The target is a type II toxin-antitoxin system PemK/MazF family toxin from Candidatus Diapherotrites archaeon.

Target sequence: MTQKTSLNYEQGQLAVADVLFSNQVGIKRRPVLVISRAEFNEHADDLILLRISSSPARARFDVNLSNEDVIGGELKTTSSIMVDFPATLQKDLVVKIVGKISEQKLAEVKQKMRELYGL

Starting minibinder: MDRELLNKVYGHLQRMREARRNKDLEAAREAVRLALAEAKEIGSEEIYALFKRVGERILSQVEAMQ

Predicted structure:
Amino acid sequence: MTQKTSLNYEQGQLAVADVLFSNQVGIKRRPVLVISRAEFNEHADDLILLRISSSPARARFDVNLSNEDVIGGELKTTSSIMVDFPATLQKDLVVKIVGKISEQKLAEVKQKMRELYGL
Amino acid sequence: MDRELLNKVYGHLQRMREARRNKDLEAAREAVRLALAEAKEIGSEEIYALFKRVGERILSQVEAMQ
């Protein structure tokens, strides 16, 4: 059977997910970046994600994200990846995969992660 | 969403996930039923929609495992 699902998530995929916030009423449907690698994703019930803002990068650990950085999909607006706001999210809360970022952009994200973690 | 409500939502999702892990269709149906009933008691259309979407996906997956 070749029916594809999003259960085999890969690092660099862009998704829309229902994110639950303790300080807000209700649930927010937000774009996110899958940053955990496939070996982790395959065996876990959760993903590790970075949040995506609909605003351009403004903070020290933000990385700009535009449509030219996206493969197999598109963004509605120029956005930013918030490298210092990782989250763990249950896979079942992912609504859909909307594309993936280019290898070049993923490398940029990883470099910001190294800076953040002092690696 | 206050912390108690958030914990209830995650608790329902966890019961659905456990039923799927156990390949237990009856438990999955019950977990989904209870989640939807609580969402109605709370009066939150957002939580109800979340449970319906996730519940339908889990039931479909568990049915395929039978």

All structures and outcomes here are computed rather than measured, with each change judged from its predicted interface.

Would Y10L + R21Q + R57F + I58L give the binder a firmer predicted hold on the target? No, a weaker one. In the starting design, our first template, Y10 rests against target L20, R21 forms a salt bridge with target D45, and R57 hydrogen-bonds to the backbone of target V94. The candidate cannot be placed reliably, so its contacts are unknown, but losing both arginines plausibly costs those polar links.

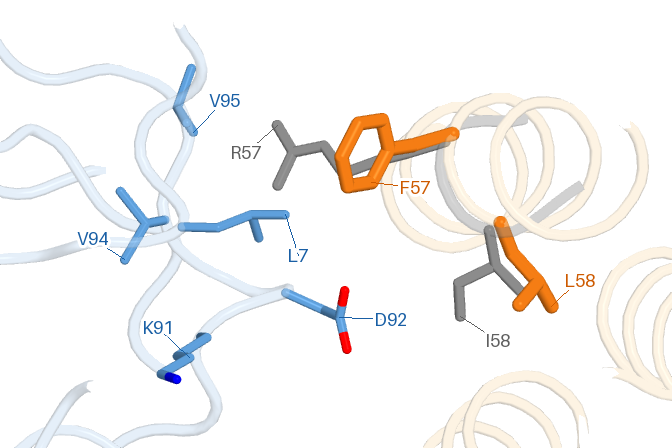
R57F + I58L overlaid on the template's pose near target D92 and V94, with old side chains gray, new ones orange and target residues blue. Here and below, any dashes link polar atoms that lie close in one sampled model; the text counts only contacts that most of the models share.

With L6K + Y10E + R57E, is predicted binding tightened or loosened? Loosened, by the look of it. Binder L6 and Y10 both cover target L20, a greasy side chain that charged replacements would probably shield less well. R57's backbone bond is also at stake, and with no dependable pose the effects cannot be separated.

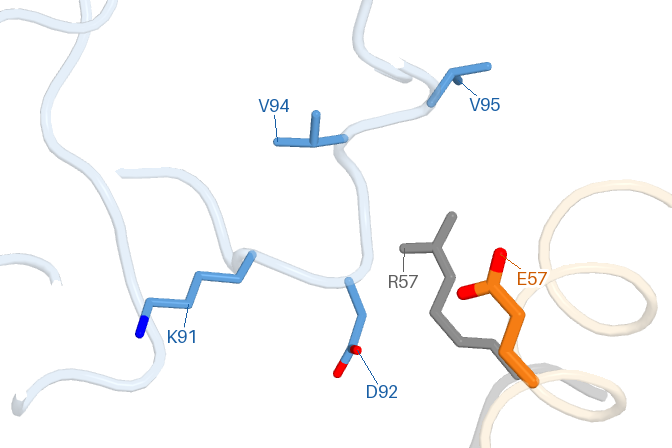
R57E beside target K91, D92, V94 and V95.

Does Q14R + R21K + S60A compromise predicted recognition of the target? No, it improves, and this candidate becomes the template. The contacts do not explain why: binder positions 14 and 60 have no steady partner before or after, and K21 lacks the salt bridge R21 makes with target D45.

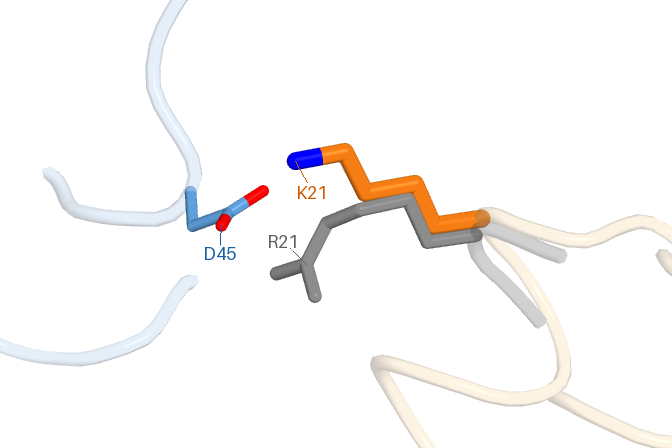
R21K near target D45.

Is a binder carrying M1D + L13N + R20N + R57W expected to hold on more firmly? No, far less firmly. In the template, M1 pairs backbone to backbone with target N23, R20 forms a salt bridge with target D92, and R57 reaches the backbone of target V94. No clear binding position emerges, perhaps because removing two positive charges and adding a negative one suits this aspartate-rich site poorly.

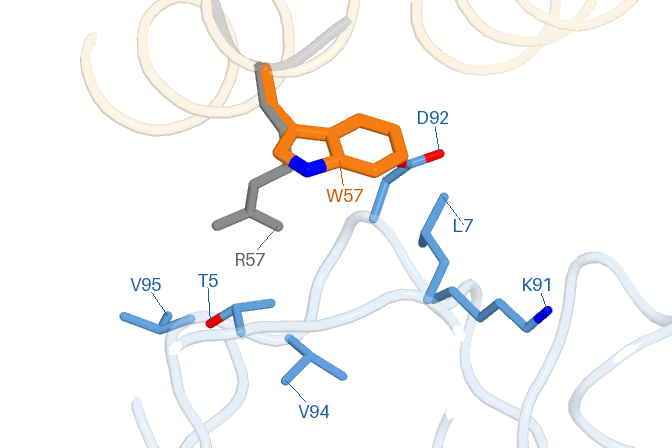
R57W overlaid on the template's pose near target K91, D92 and V94.

Does Y10W + R17N + R53M + R57S tighten or loosen the modelled complex? It loosens it greatly, leaving the pose uncertain. Binder R17 pairs with target D45 and hydrogen-bonds to Q90, while binder R53 pairs with target D18 and joins binder R57 in bonding to the target backbone at V94. The neutral replacements cannot form salt bridges, which may account for the loss.

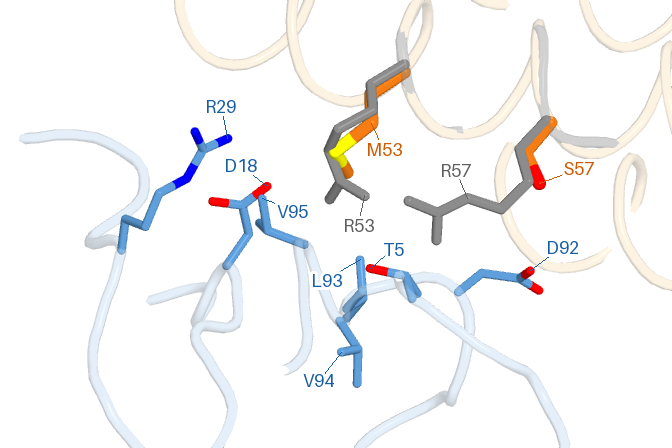
R53M + R57S overlaid on the template's pose near target D18, R29 and V94.

Is D2L + R17S + R57E predicted to compromise recognition? Yes, recognition suffers. Binder D2 only grazes target S22, so suspicion falls on the arginines that engage target D45 and V94. A glutamate side chain cannot donate R57's hydrogen bond and might be repelled by target D92, though there is no trustworthy pose to check.

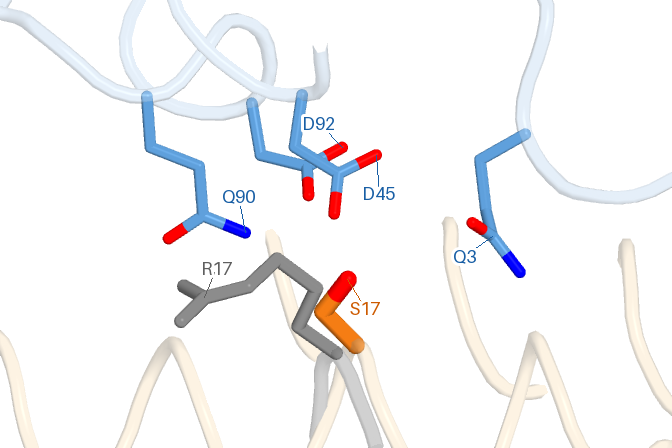
R17S beside target D45, Q90 and D92.

Would L5Y + Y10V + I47A + R53L strengthen the computed hold? No, it weakens sharply, and the binder has no settled position. Valine has less reach than binder Y10 toward target L20, and leucine cannot reproduce binder R53's polar bonds to target D18 and V94. These seem likelier causes than binder positions 5 and 47, which have little or no contact.

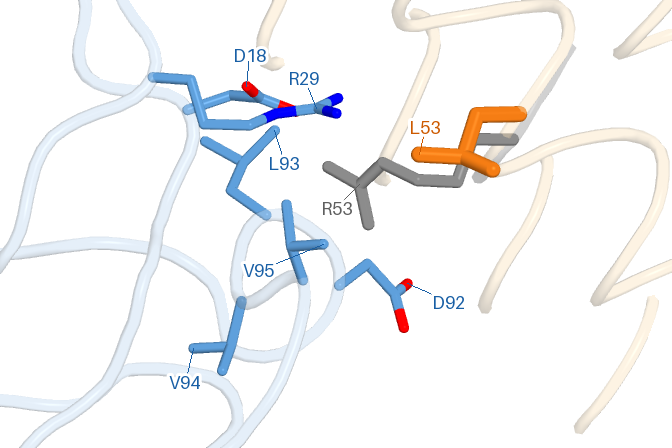
R53L beside target D18, R29 and V94.

With L6P + L13M + E46L + Q61R, is binding predicted to be tighter or looser? Much looser, with no reliable pose. Binder L6 sits in the first helix against target L20, where proline could disrupt the helix itself. On the binder's third helix, leucine cannot supply the side-chain hydrogen bond that E46 makes to the backbone of target I27.

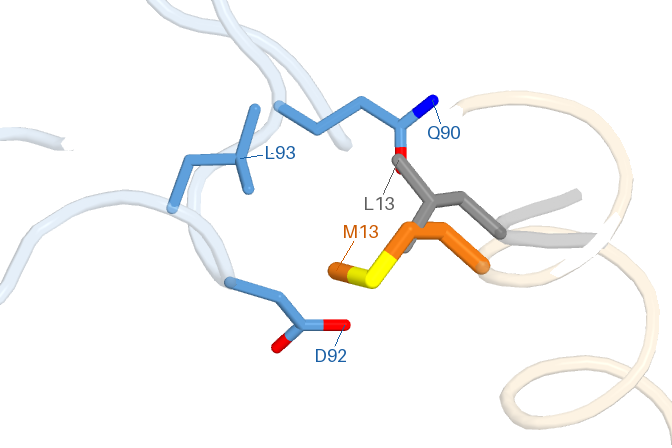
L13M beside target Q90, D92 and L93.

Does L13Q + E46R + R53L + Q61N impair modelled recognition? Yes, severely. The template's third helix holds the target's strands through E46, bonded to target I27, and R53, paired with target D18. Reversing one charge and erasing the other probably undoes both attachments, although the new arrangement is unresolved.

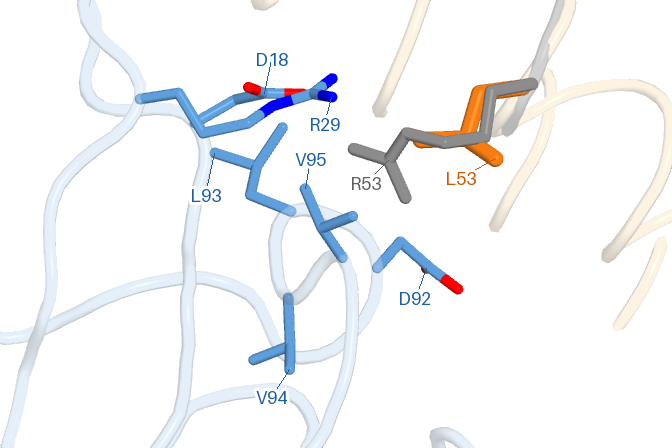
R53L overlaid on the template's pose near target D18, R29 and V95.

Would the predicted grip be firmer with V9F + R17K + E46R + L50R? No, far weaker. Binder L50 nestles against target D18, I27 and L93, a largely nonpolar spot next to where binder E46 meets the target backbone. Two long, charged arginines may be hard to accommodate there, and the candidate finds no convincing position.

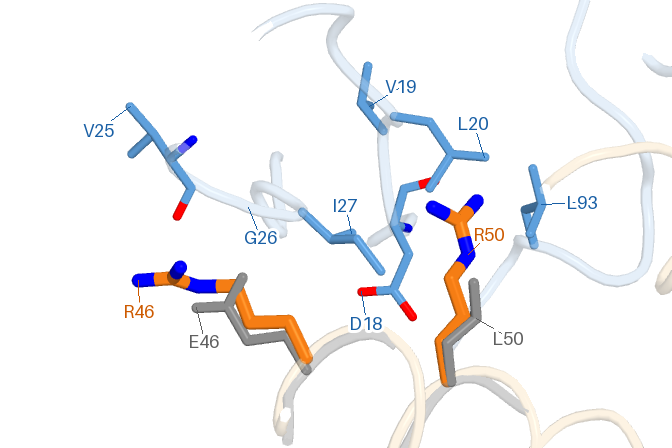
L50R + E46R overlaid on the template's pose near target D18, G26, I27 and L93.

With L6I + L13I + R17S + R53E, is computed binding tightened or loosened? Tightened considerably, and all four substitutions enter the template. Binder R53 pairs with target D18 but lies close to the positive target R29. E53 reverses that arrangement, forming a salt bridge with R29 while sitting near the negative D18. Binder S17 trades the arginine's links to target D45 and Q90 for a hydrogen bond to target D92.

Packing shifts too. Binder I6 touches target S22 as well as L20, and binder I13 settles against target Q90, which the leucine only brushes. Binder M1 and V9 gain contact with target L20, while binder R57 leaves target V94 for D92. The gain may reflect this broader refitting, and no single substitution can claim it, especially as R17S also appears in a losing candidate.

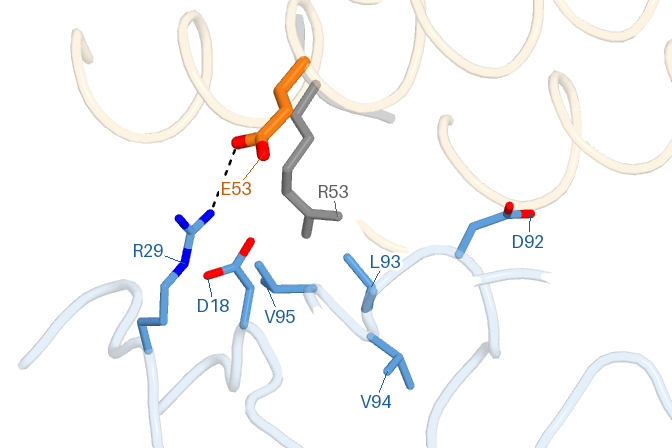
R53E beside target D18, R29 and V94.

Does E53D + R57S + I58Y compromise predicted recognition? Yes, badly. Aspartate keeps binder E53's charge but is shorter and may not reach target R29. Serine cannot replace binder R57's salt bridge to target D92, and tyrosine adds bulk nearby. Without a credible pose, each remains a possible cause.

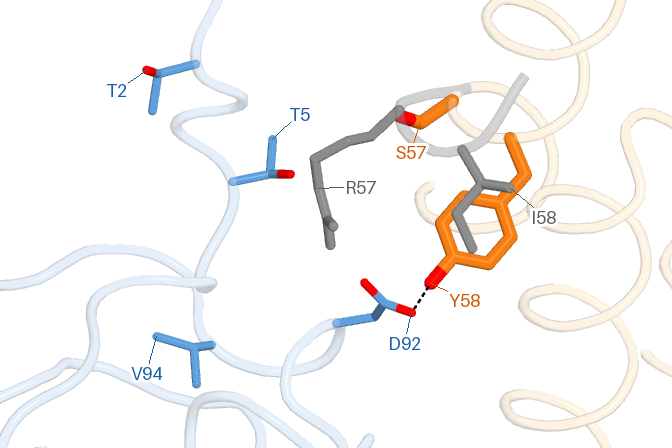
R57S + I58Y near target D92 and V94.

Is the binder expected to hold more firmly with K21L + I47M + I58F? No, much less firmly, and its placement becomes uncertain. In this template K21 does form a salt bridge with target D45, which leucine cannot keep. Binder I47 and I58 only skim target I27 and D92 respectively, so their replacements might instead disturb the binder's own packing.

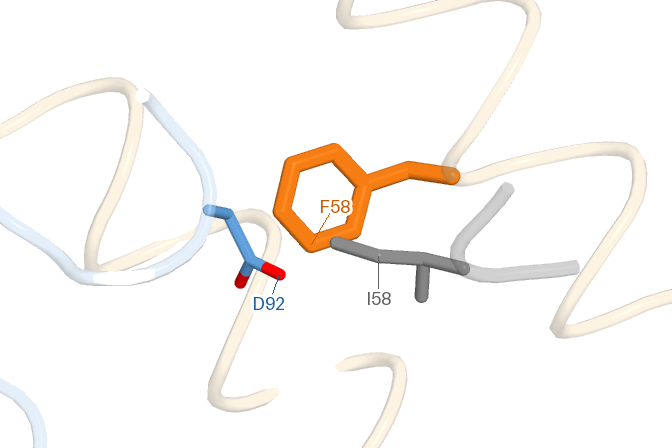
I58F near target D92.

With M1L + D2S + Y10E + I42V, does modelled binding tighten or loosen? It tightens, and this candidate becomes the template. Binder L1 keeps methionine's contacts with target L20, G26 and N23 and adds a backbone hydrogen bond to target F21. Binder E10 loses tyrosine's packing against target L20, L89 and L93 but retains a backbone hydrogen bond with target Q90. Binder positions 2 and 42 make no lasting contact.

The extra backbone pairing may outweigh the lost ring. Y10E also occurs in an earlier losing candidate, so its effect may depend on its company: here binder I6 still covers target L20, and binder R57 is intact.

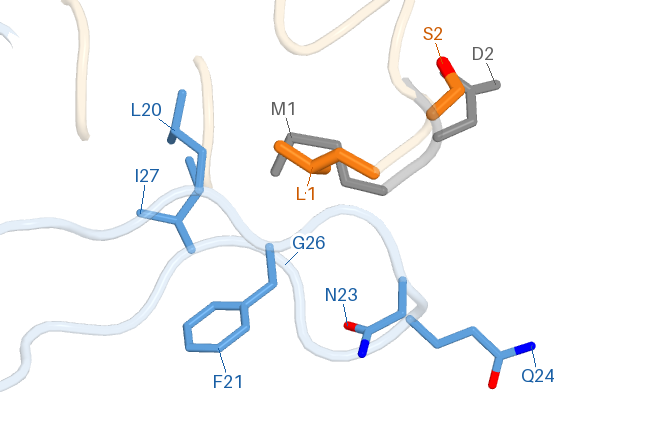
M1L + D2S beside target L20, F21, N23 and G26.

Is recognition predicted to suffer with L1D + I13W + V54N + R57H? Yes, heavily, and no pose is well supported. Aspartate puts a charge where binder L1 covers target L20, and tryptophan may be too large for binder I13's place against target Q90 and L93. Histidine may also fall short of the target D92 backbone that binder R57 reaches.

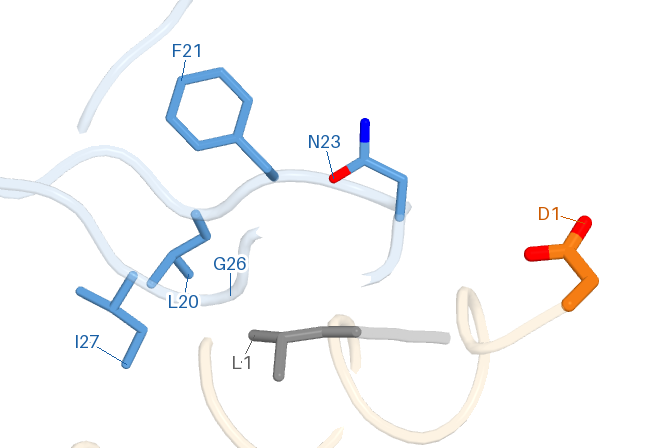
L1D overlaid on the template's pose near target L20, F21, N23 and G26.

Would R3L + E46D + I47K + R57V make the predicted hold firmer? No, far weaker. Binder E46 lies against target G26 and I27 and bonds to the latter's backbone, a reach that aspartate may lack. Valine cannot make binder R57's side-chain bond to target D92. Both explanations are tentative, since the candidate's position is unclear.

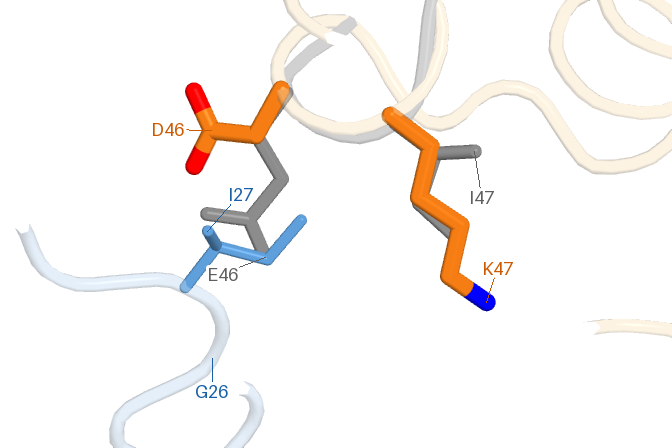
E46D + I47K overlaid on the template's pose near target G26 and I27.

The best design overall is the template carrying M1L + D2S + L6I + Y10E + L13I + Q14R + R17S + R21K + I42V + R53E + S60A. Its interface is confidently modelled, and it is predicted to bind far better than the starting design.

Final sequence: LSRELINKVEGHIRRMSEARKNKDLEAAREAVRLALAEAKEVGSEEIYALFKEVGERILAQVEAMQ

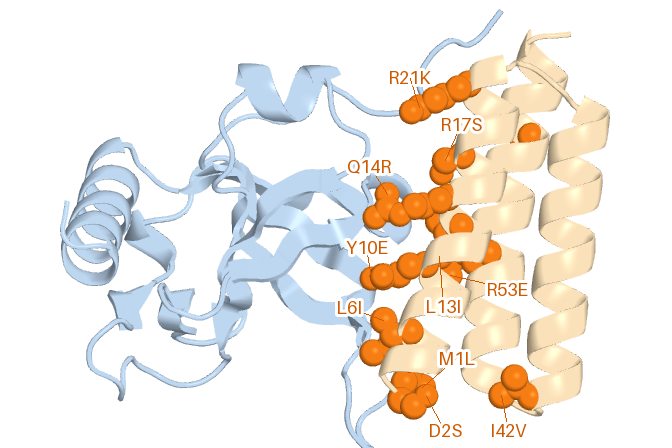
The final complex, with the target pale blue, the binder pale orange and side chains that differ from the start as orange spheres.

The predictions favor a binder that surrounds target L20 with medium-sized nonpolar side chains, here L1, I6 and V9, while its first residue pairs with the target backbone at F21 and N23. Binder I13 and L50 extend that packing over target Q90, L93 and I27. Along the first helix, the favored design offers positive R14, R20 and K21 to target D46, D92 and D45 respectively, and the small, polar S17 to target D92. On the third helix, long charged side chains are preferred: E46 for the backbone of target I27, E53 for target R29, and R57 for the backbone of target D92.

The predictions disfavor candidates with aspartate at binder position 1, lysine or proline at 6, tryptophan or a polar amide at 13, arginine at 50, or aspartate or a nonpolar residue at 53. Every candidate that replaces binder E46 or R57 also fares worse. Because the substitutions always come in groups, these preferences describe combinations, and no single residue's contribution is established.